The binder covers a strand-rich face of a PadR family transcriptional regulator from Coprococcus catus, along with the loops at its edge. It is a nanobody, with three binding loops (CDR1, CDR2 and CDR3) on a supporting framework.

Target sequence: MNKNEEAMITKLKRSTTEVLLLSLLSQKDMYGYQLTAEMKQQSNGLCNYNETTFYPILNRLLNQNMISMTRMITDQQRVRVYYHLEESGKEYYEDLKRACRLYMTTIDKILSSTEVNNNEPFN

Starting nanobody: QVQLQESGGGLVQAGGSLRLSCAASGNISSNSAFGWYRQAPGKEREFVAAIMRGGNTEYADSVKGRFTISRDNAKNTVYLQMNSLKPEDTAVYYCASLTYDYWGQGTQVTVSS

Predicted structure:
């Protein structure tokens, strides 16, 4: 991926971080490291965030009561903080997902309209 | 006041199985994460297993593949199925509501060689 492609991807990642984070929490409760690992895995490495990228978003969602947290002591006396998507958070996620899908579909149609005249039949 | 009551402990031979139950009272059923912890004489209480509000589970390395935590929200009860028990599993097992920090009285599990 060249520099121009990386710059575009960075802009898109920055604008979509919240809806993708909510998508992960809609699947199951997760702790901070798990969120970064799942994002990387489900994006095939394209979305490689660190935990500090998520904390401002998680904190805002906590303050809005869209998610909640549970602390637990695990092996080796380590503390994990699990996040849970509340019902208001599920509603917010569905709104964001719907808007995101509409916008991405629209963009894809615009970008594809210049390809129709240049496409050859398969083979 | 919420109470957690463990049951199902006892004496079992190595290689055997037990199923622990933790009955919760009050309003904590589907709104809490739950955990099992254990304490052997002279040792610190240690993590065994947990189940989150979303249903996903976590296990201590020493019990992975042998123990299974589950929950029945309609019965407000959490279970720990313990298979392939070892003498090292001998301890008092405590159920905990992790979200509200409530603990049961514990149930003794003794695994004989």
């Amino acid at each position: 991926m060249n520099k121009n492609e990386e710059a575009m991807i960075t802009k898109l990642k920055r604008s979509t971080t919240e809806v993708l984070l909510l998508s992960l929490l809609s699947q199951k409760d997760m702790y901070g490291y798990q969120l970064t690992a799942e994002m990387k895995q489900q994006s095939n490495g394209l979305c490689n965030y660190n935990e500090t990228t998520f904390y401002p978003i998680l904190n805002r969602l906590l303050n809005q009561n869209m998610i909640s947290m549970t602390r637990m002591i695990t092996d080796q006396q380590r503390v994990r903080v699990y996040y849970h998507l509340e019902e208001s958070g599920k509603e917010y996620y569905e709104d964001l997902k719907r808007a995101c899908r509409l916008y991405m579909t629209t963009i894809d149609k615009i970008l594809s309209s210049t390809e129709v005249n240049n496409n050859e039949p398969f083979n | 006041q919420v109470q957690l009551q463990e049951s199902g402990g006892g004496l079992v031979q190595a290689g055997g199985s037990l199923r622990l139950s933790c009955a919760a009272s009050g309003n904590i059923s589907s709104n809490s994460a739950f955990g099992w912890y254990r304490q052997a004489p002279g040792k610190e209480r240690e993590f065994v297993a947990a189940i989150m509000r979303g249903g996903n589970t976590e296990y201590a390395d020493s019990v992975k593949g042998r123990f299974t935590i589950s929950r029945d929200n309609a019965k407000n009860t959490v279970y720990l199925q313990m298979n392939s028990l070892k003498p090292e599993d001998t301890a008092v097992y405590y159920c905990a509501s992790l979200t509200y920090d409530y603990w049961g009285q514990g149930t003794q599990v003794t695994v004989s060689s």

Numbering runs sequentially along each chain, without an antibody scheme. All structures and effects on binding here are computed judgments of a modelled interface, not measurements.

The target's strands present S68, T70, M72, I73, T74, D75, Y82 and H84, and its loops add K28, D29 and E86. Every mutation is in the nanobody and is made on the baseline, the best design so far.

## Design 1: CDR3

What happens with L to F at position 98 and T to I at position 99?

Result: The design comes out far behind in the prediction. L98 packed on target M72 and T99 hydrogen-bonded to target T70; now no reliable pose emerges. A bulkier ring and a lost hydroxyl are both plausible causes.

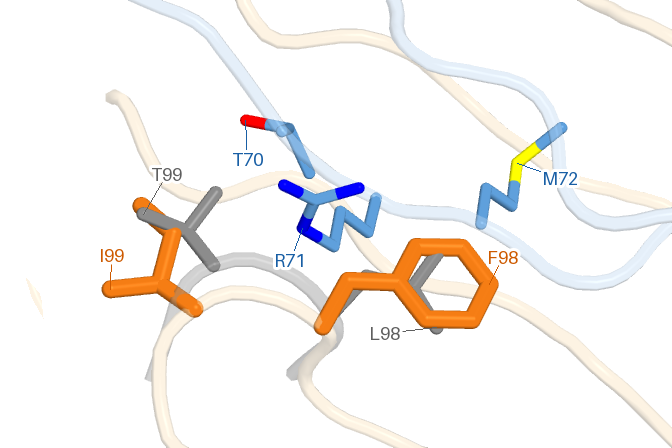
L to F at position 98 and T to I at position 99 near target T70 and M72, with old side chains gray, new ones orange and target residues blue. Here and below, any dashes link polar atoms that lie close in one sampled model; a bond that most other predictions lack is treated as absent in the text.

## Design 2: CDR2

How does the complex respond to R to N at position 53 and N to K at position 56?

Result: The predicted effect is strongly negative, and placement becomes uncertain. R53 formed a salt bridge with target E86, which short, neutral asparagine cannot do. N56 lay against target K28, where another lysine might be repelled.

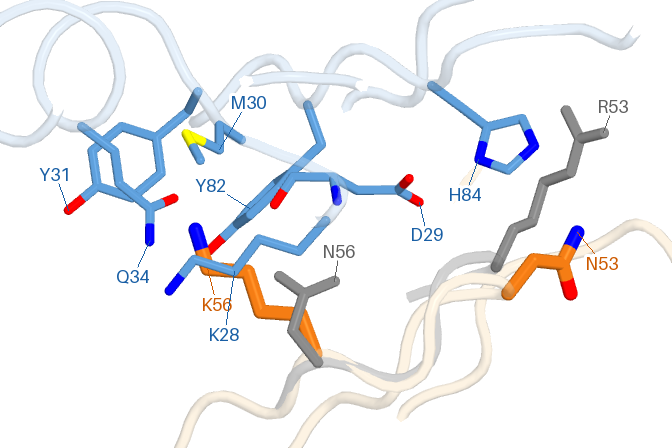
R to N at position 53 and N to K at position 56, overlaid on the baseline pose near target K28, D29 and H84.

## Design 3: CDR3

What about L to M at position 98 with T to L at position 99?

Result: This pair is predicted to destabilize the complex greatly, and yields no dependable pose. As in design 1, position 99 can no longer hydrogen-bond to target T70 through its side chain, though replacing L98 may also matter.

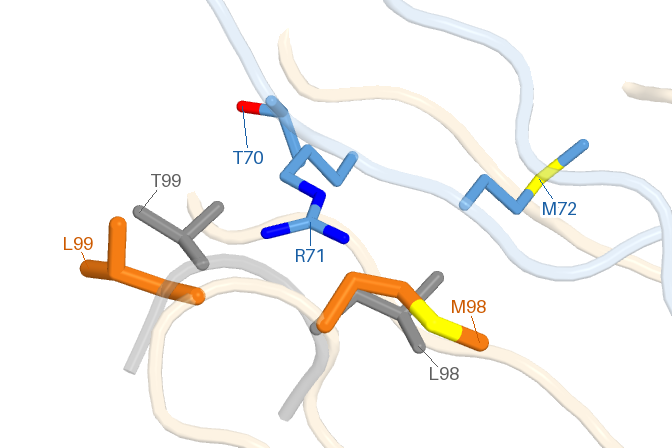
L to M at position 98 and T to L at position 99 beside target T70 and M72.

## Design 4: CDR2 and CDR3

What follows from A to G at position 50, G to A at position 54, N to T at position 56 and T to S at position 99?

Result: The design is inferior by the score. G50 and S99 only graze target M72 and T70, respectively. A54 and T56 keep their hydrogen bonds to target D29, but T56 loses the packing on K28 and D29. Thinner contact may explain the decline, despite framework F47 gaining target I73.

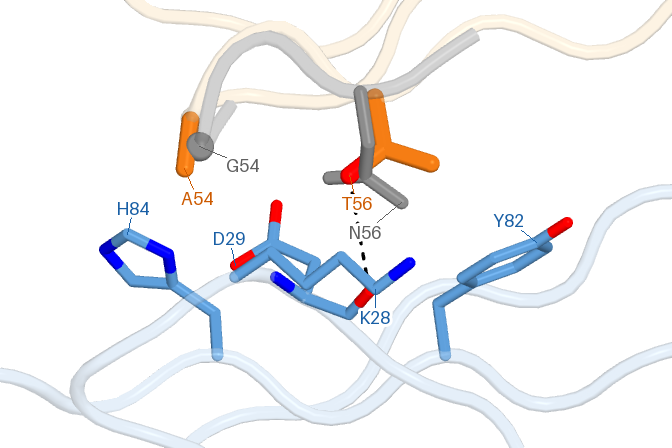
N to T at position 56 and G to A at position 54 beside target K28 and D29.

## Design 5: CDR2

How do R to K at position 53 and G to A at position 54 fare?

Result: They come out ahead in the prediction, and both enter the baseline. Like arginine, K53 bonds to target D29 and S68, packs on H84 and pairs with E86. A54 keeps its backbone hydrogen bond and adds packing on target K28 and D29, a possible source of the gain.

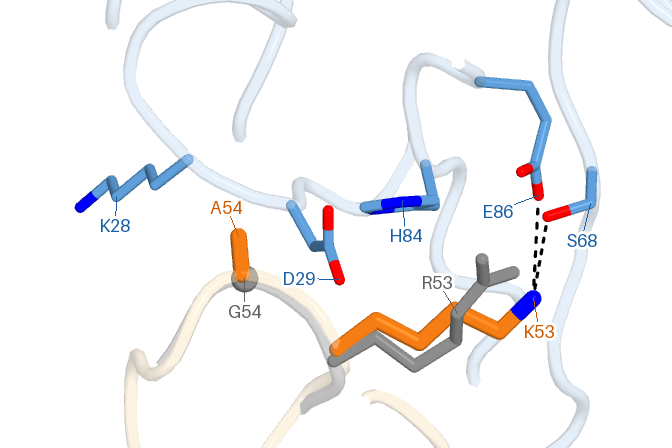
R to K at position 53 and G to A at position 54 among target K28, D29, S68, H84 and E86.

## Design 6: CDR2

What is the effect of A to K at position 50 and N to Y at position 56?

Result: It is sharply negative in the prediction, with no trustworthy pose. A50 sat against target M72, a poor setting for a long, charged side chain. Tyrosine may also crowd target K28 and D29, where N56 fitted.

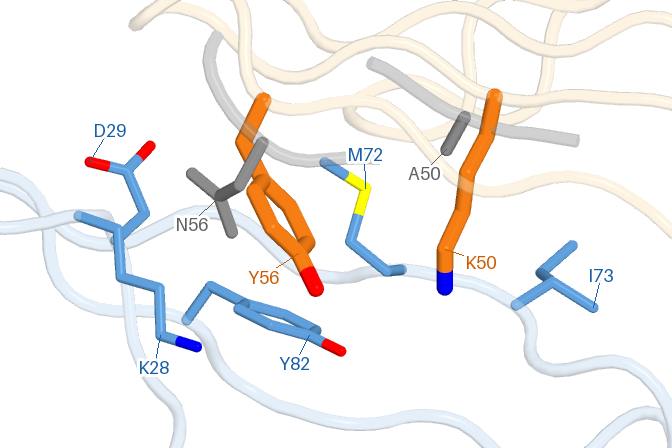
N to Y at position 56 and A to K at position 50 near target K28, D29 and M72.

## Design 7: CDR2

What comes of N to D at position 56 and E to D at position 58?

Result: The design falls behind in the prediction. D58 preserves the salt bridge to target R80 and the hydrogen bond to Y82. D56 also keeps its contacts but brings negative charge close to target D29, and A54 loses its packing. Repulsion is a reasonable suspect.

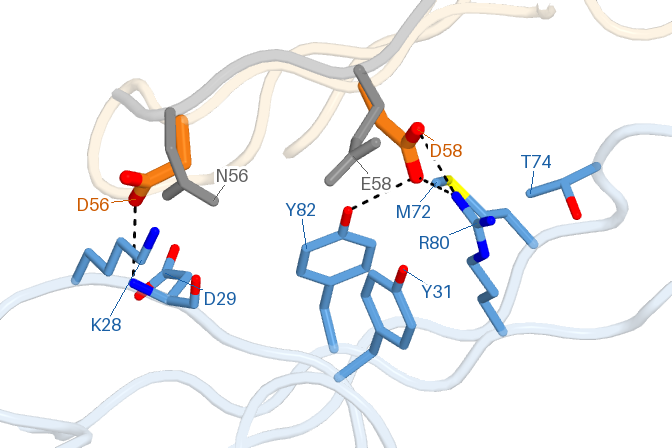
E to D at position 58 and N to D at position 56 near target D29, R80 and Y82.

## Design 8: CDR2 and CDR3

Where do K to R at position 53 and T to N at position 99 lead?

Result: The pair is predicted to stabilize the complex and joins A54 in the baseline. R53 retains the lysine's contacts and adds a hydrogen bond to target H84. T99 had come to merely brush target T70, whereas N99 packs on it and hydrogen-bonds to it. Either mutation could contribute.

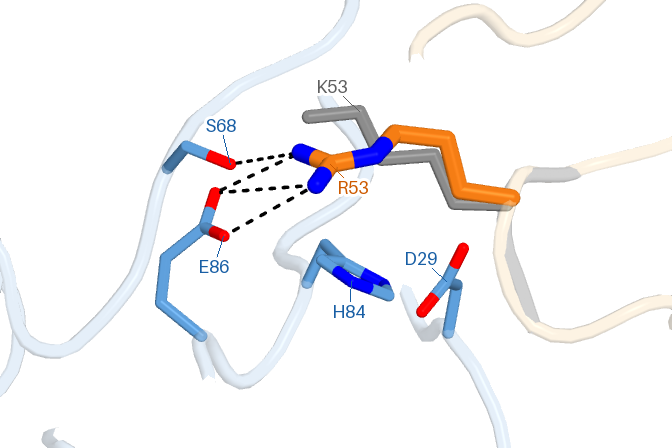
K to R at position 53 among target D29, S68, H84 and E86.

## Design 9: CDR2 and CDR3

What if N to Y at position 56 accompanies N to T at position 99?

Result: The design is far inferior by the score and has no reliable placement. N56 held target K28 and D29, while N99 held T70. Earlier baselines tolerated T99, so suspicion falls mainly on the bulky Y56.

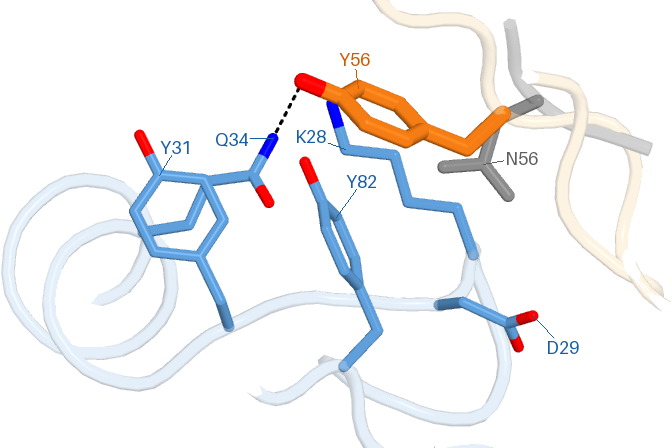
N to Y at position 56 near target K28, D29 and Y31.

## Design 10: CDR2 and CDR3

How does the binder take A to S at position 50, R to I at position 53, E to Y at position 58 and L to R at position 98?

Result: It comes out far behind in the prediction. I53 cannot keep the bonds to target S68, H84 and E86. R98 loses leucine's packing on target T70 and M72, and N99 lets go of T70. S50 makes little contact. New hydrogen bonds from Y58 to target D29 and Q34 apparently cannot compensate.

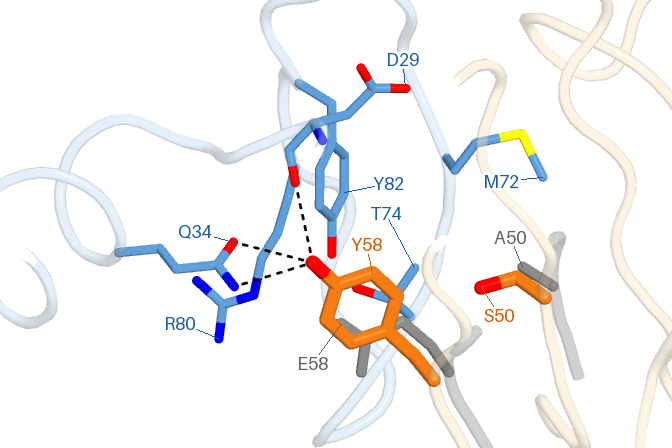
E to Y at position 58 and A to S at position 50 near target D29, Q34, M72 and Y82.

## Design 11: All three loops

What do A to V at position 33, M to L at position 52, E to I at position 58 and Y to D at position 100 do together?

Result: The design is superior by the score, and all four mutations carry forward. In CDR1, V33 packs on target T70, which alanine hardly reached. L52 keeps the packing on target D29 and Y82, and I58 rests on Y82 without glutamate's hydrogen bond. Position 100 has no steady contact before or after. Framework R45 gains a backbone hydrogen bond to target Q77, while R53 loses its hydrogen bond to H84. Better nonpolar fit may help, but no mutation is isolated.

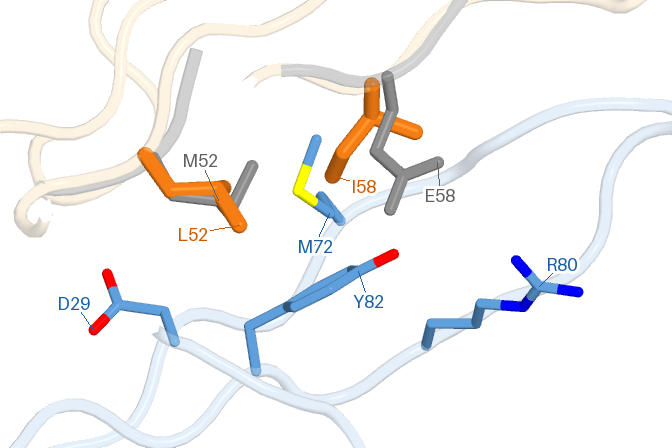
E to I at position 58 and M to L at position 52 near target D29, M72 and Y82.

## Design 12: CDR2

What happens with A to M at position 54 and N to K at position 56?

Result: A large destabilization is predicted, and the pose is uncertain. A54 and N56 both fitted against target K28 and D29. Longer side chains may crowd that loop, and K56 may repel K28.

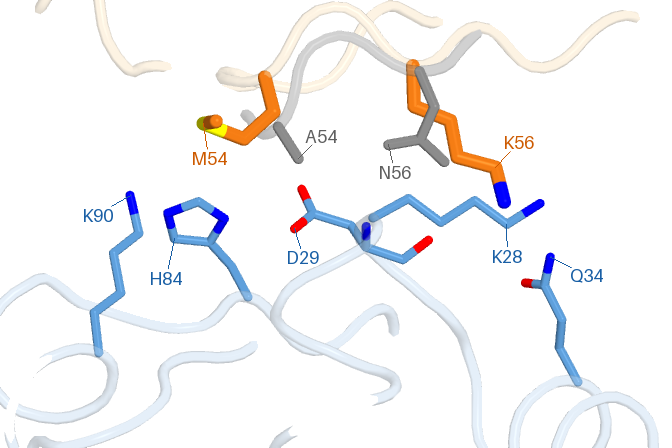
N to K at position 56 and A to M at position 54, overlaid on the baseline pose near target K28 and D29.

## Design 13: CDR2 and CDR3

What about L to H at position 52, R to N at position 53, L to I at position 98 and N to D at position 99?

Result: The predicted effect is heavily negative, with no dependable pose. These positions contacted target Y82, E86, M72 and T70, respectively. Removing the charge that pairs with E86 is one candidate cause among several.

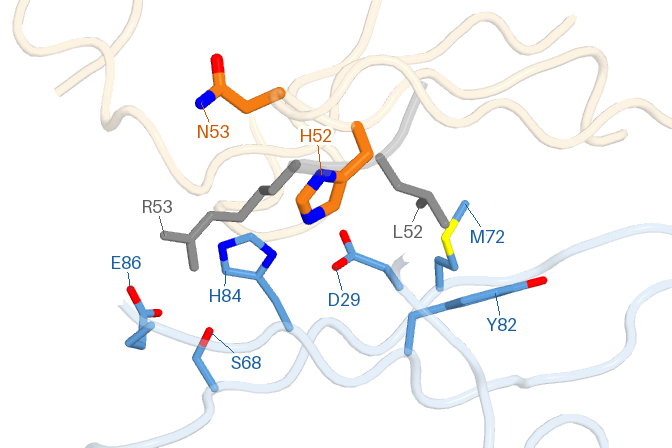
L to H at position 52 and R to N at position 53, overlaid on the baseline pose near target D29, Y82 and E86.

## Design 14: CDR1 and CDR2

How do V to A at position 33 and N to T at position 56 compare with the baseline?

Result: They trail far behind in the prediction. A33 scarcely reaches target T70, and T56 keeps its bond to the target D29 backbone but leaves K28. A54 and N99 lose their packing too. Although A50 gains target M72, both patches seem to loosen.

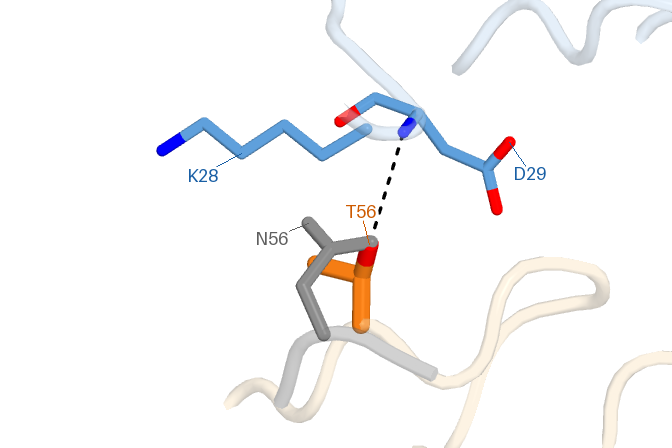
N to T at position 56 beside target K28 and D29.

## Design 15: CDR1 and CDR2

What follows from V to P at position 33, F to Y at position 34, L to M at position 52 and I to E at position 58?

Result: The design is much inferior by the score. P33 still packs on target T70, M52 adds contact there, and E58 bonds to target R80 and Y82. Position 34 still has no steady contact. Framework D61 loses its backbone hydrogen bond to target D75, but the contacts hardly explain so large a drop.

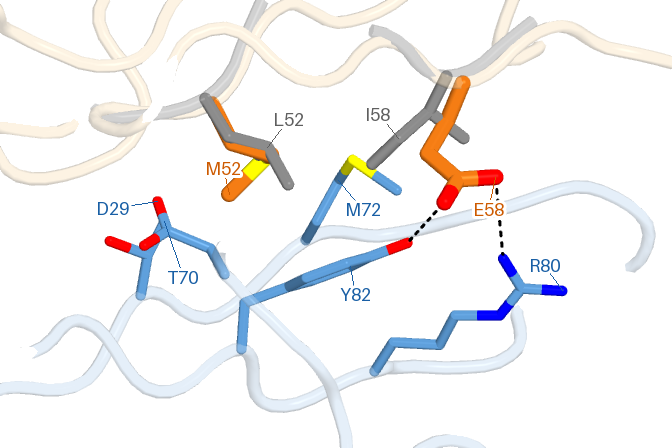
L to M at position 52 and I to E at position 58 near target T70, R80 and Y82.

## Design 16: CDR2

What is the effect of N to G at position 56 and I to M at position 58?

Result: The complex is predicted to be greatly destabilized, and no reliable pose emerges. Glycine has no side chain to lay against target K28, and flexible methionine may sit on target Y82 less firmly than isoleucine.

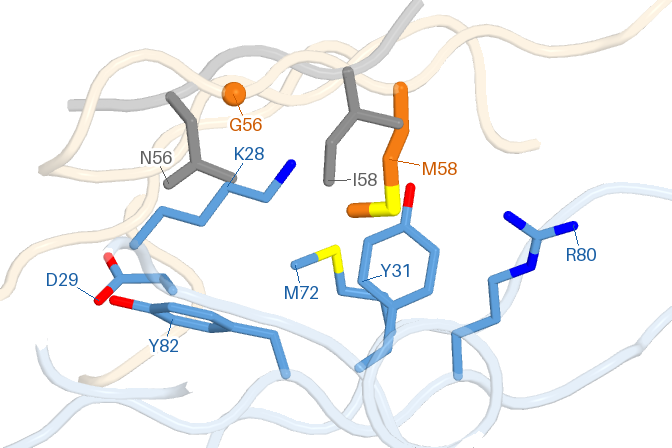
I to M at position 58 and N to G at position 56 near target K28, D29 and Y82.

## Design 17: CDR2

Where do A to M at position 54 and I to T at position 58 lead?

Result: The predicted effect is negative. M54 extends its packing to target S26 and Q27, but the smaller, polar T58 has only glancing contact with Y82, which may outweigh that gain. Since M54 can be accommodated here, K56 looks the likelier problem in design 12.

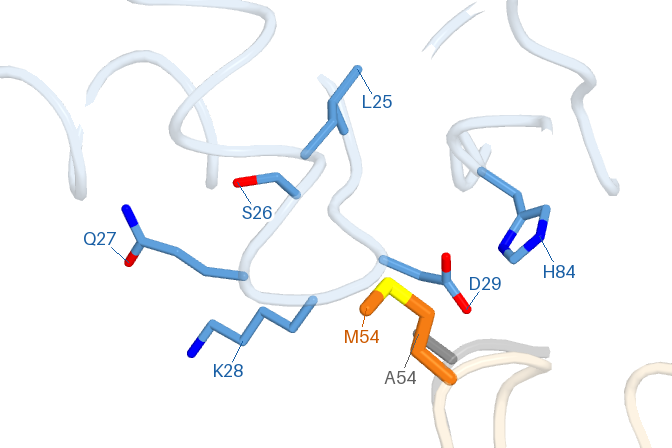
A to M at position 54 beside target S26, Q27, K28 and D29.

## Design 18: CDR2

How do L to I at position 52 and R to L at position 53 fare?

Result: They come out far behind in the prediction, without a trustworthy pose. Leucine cannot reproduce the side-chain bonds from R53 to target S68 and E86. Isoleucine's earlier branching may also disturb the packing on target D29 and Y82.

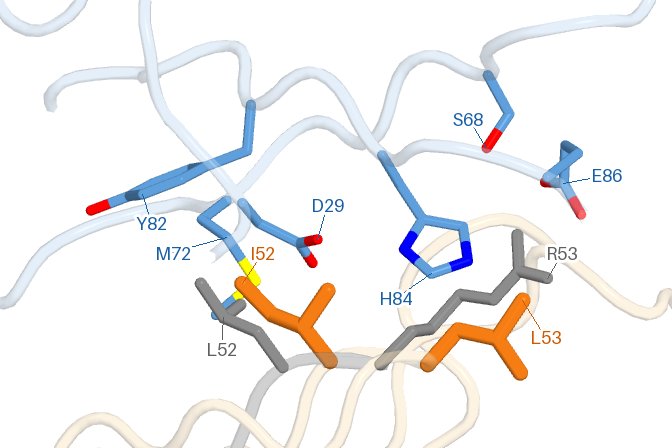
R to L at position 53 and L to I at position 52 near target D29, S68, Y82 and E86.

## What this target wants

Design 11 is the best overall, far ahead of the start in the prediction and with a confidently modelled interface. It differs from the start by V33, L52, A54, I58, N99 and D100.

Final nanobody: QVQLQESGGGLVQAGGSLRLSCAASGNISSNSVFGWYRQAPGKEREFVAAILRAGNTIYADSVKGRFTISRDNAKNTVYLQMNSLKPEDTAVYYCASLNDDYWGQGTQVTVSS

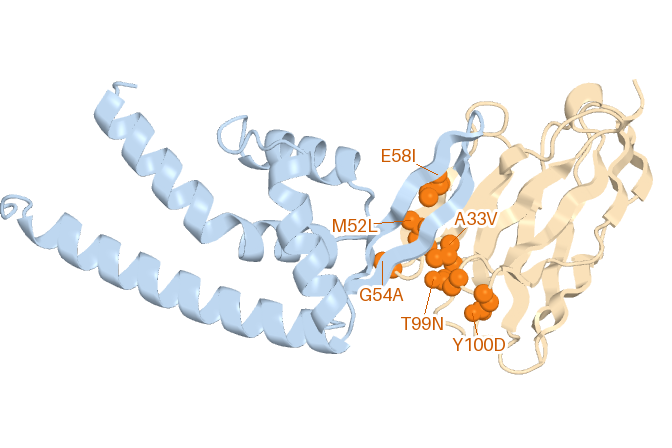
The whole final complex, with the target pale blue, the binder pale orange and side chains that differ from the start as orange spheres.

Because mutations always came in groups, preferences at single positions are inferences. In CDR2, the predictions favor a long, positive side chain at position 53 to reach target S68, H84 and E86. Beside it, they favor small A54 and neutral, polar N56 against target K28 and D29, with nonpolar L52 and I58 on target Y82.

Along the target's strands, they favor V33 and hydrogen-bonding N99 at T70, and L98 at M72. Framework Y37, R45, F47 and D61, never mutated, complete the interface against the target stretch from M72 to Q77. D100 has no evident contact role.

The predictions disfavor designs that remove the charge at position 53, put a purely nonpolar side chain at 99, or put a long, charged one at 50. Every design replacing N56 or L98 also falls behind, so both are best kept. Extra contacts or a restored salt bridge do not by themselves ensure a better predicted complex.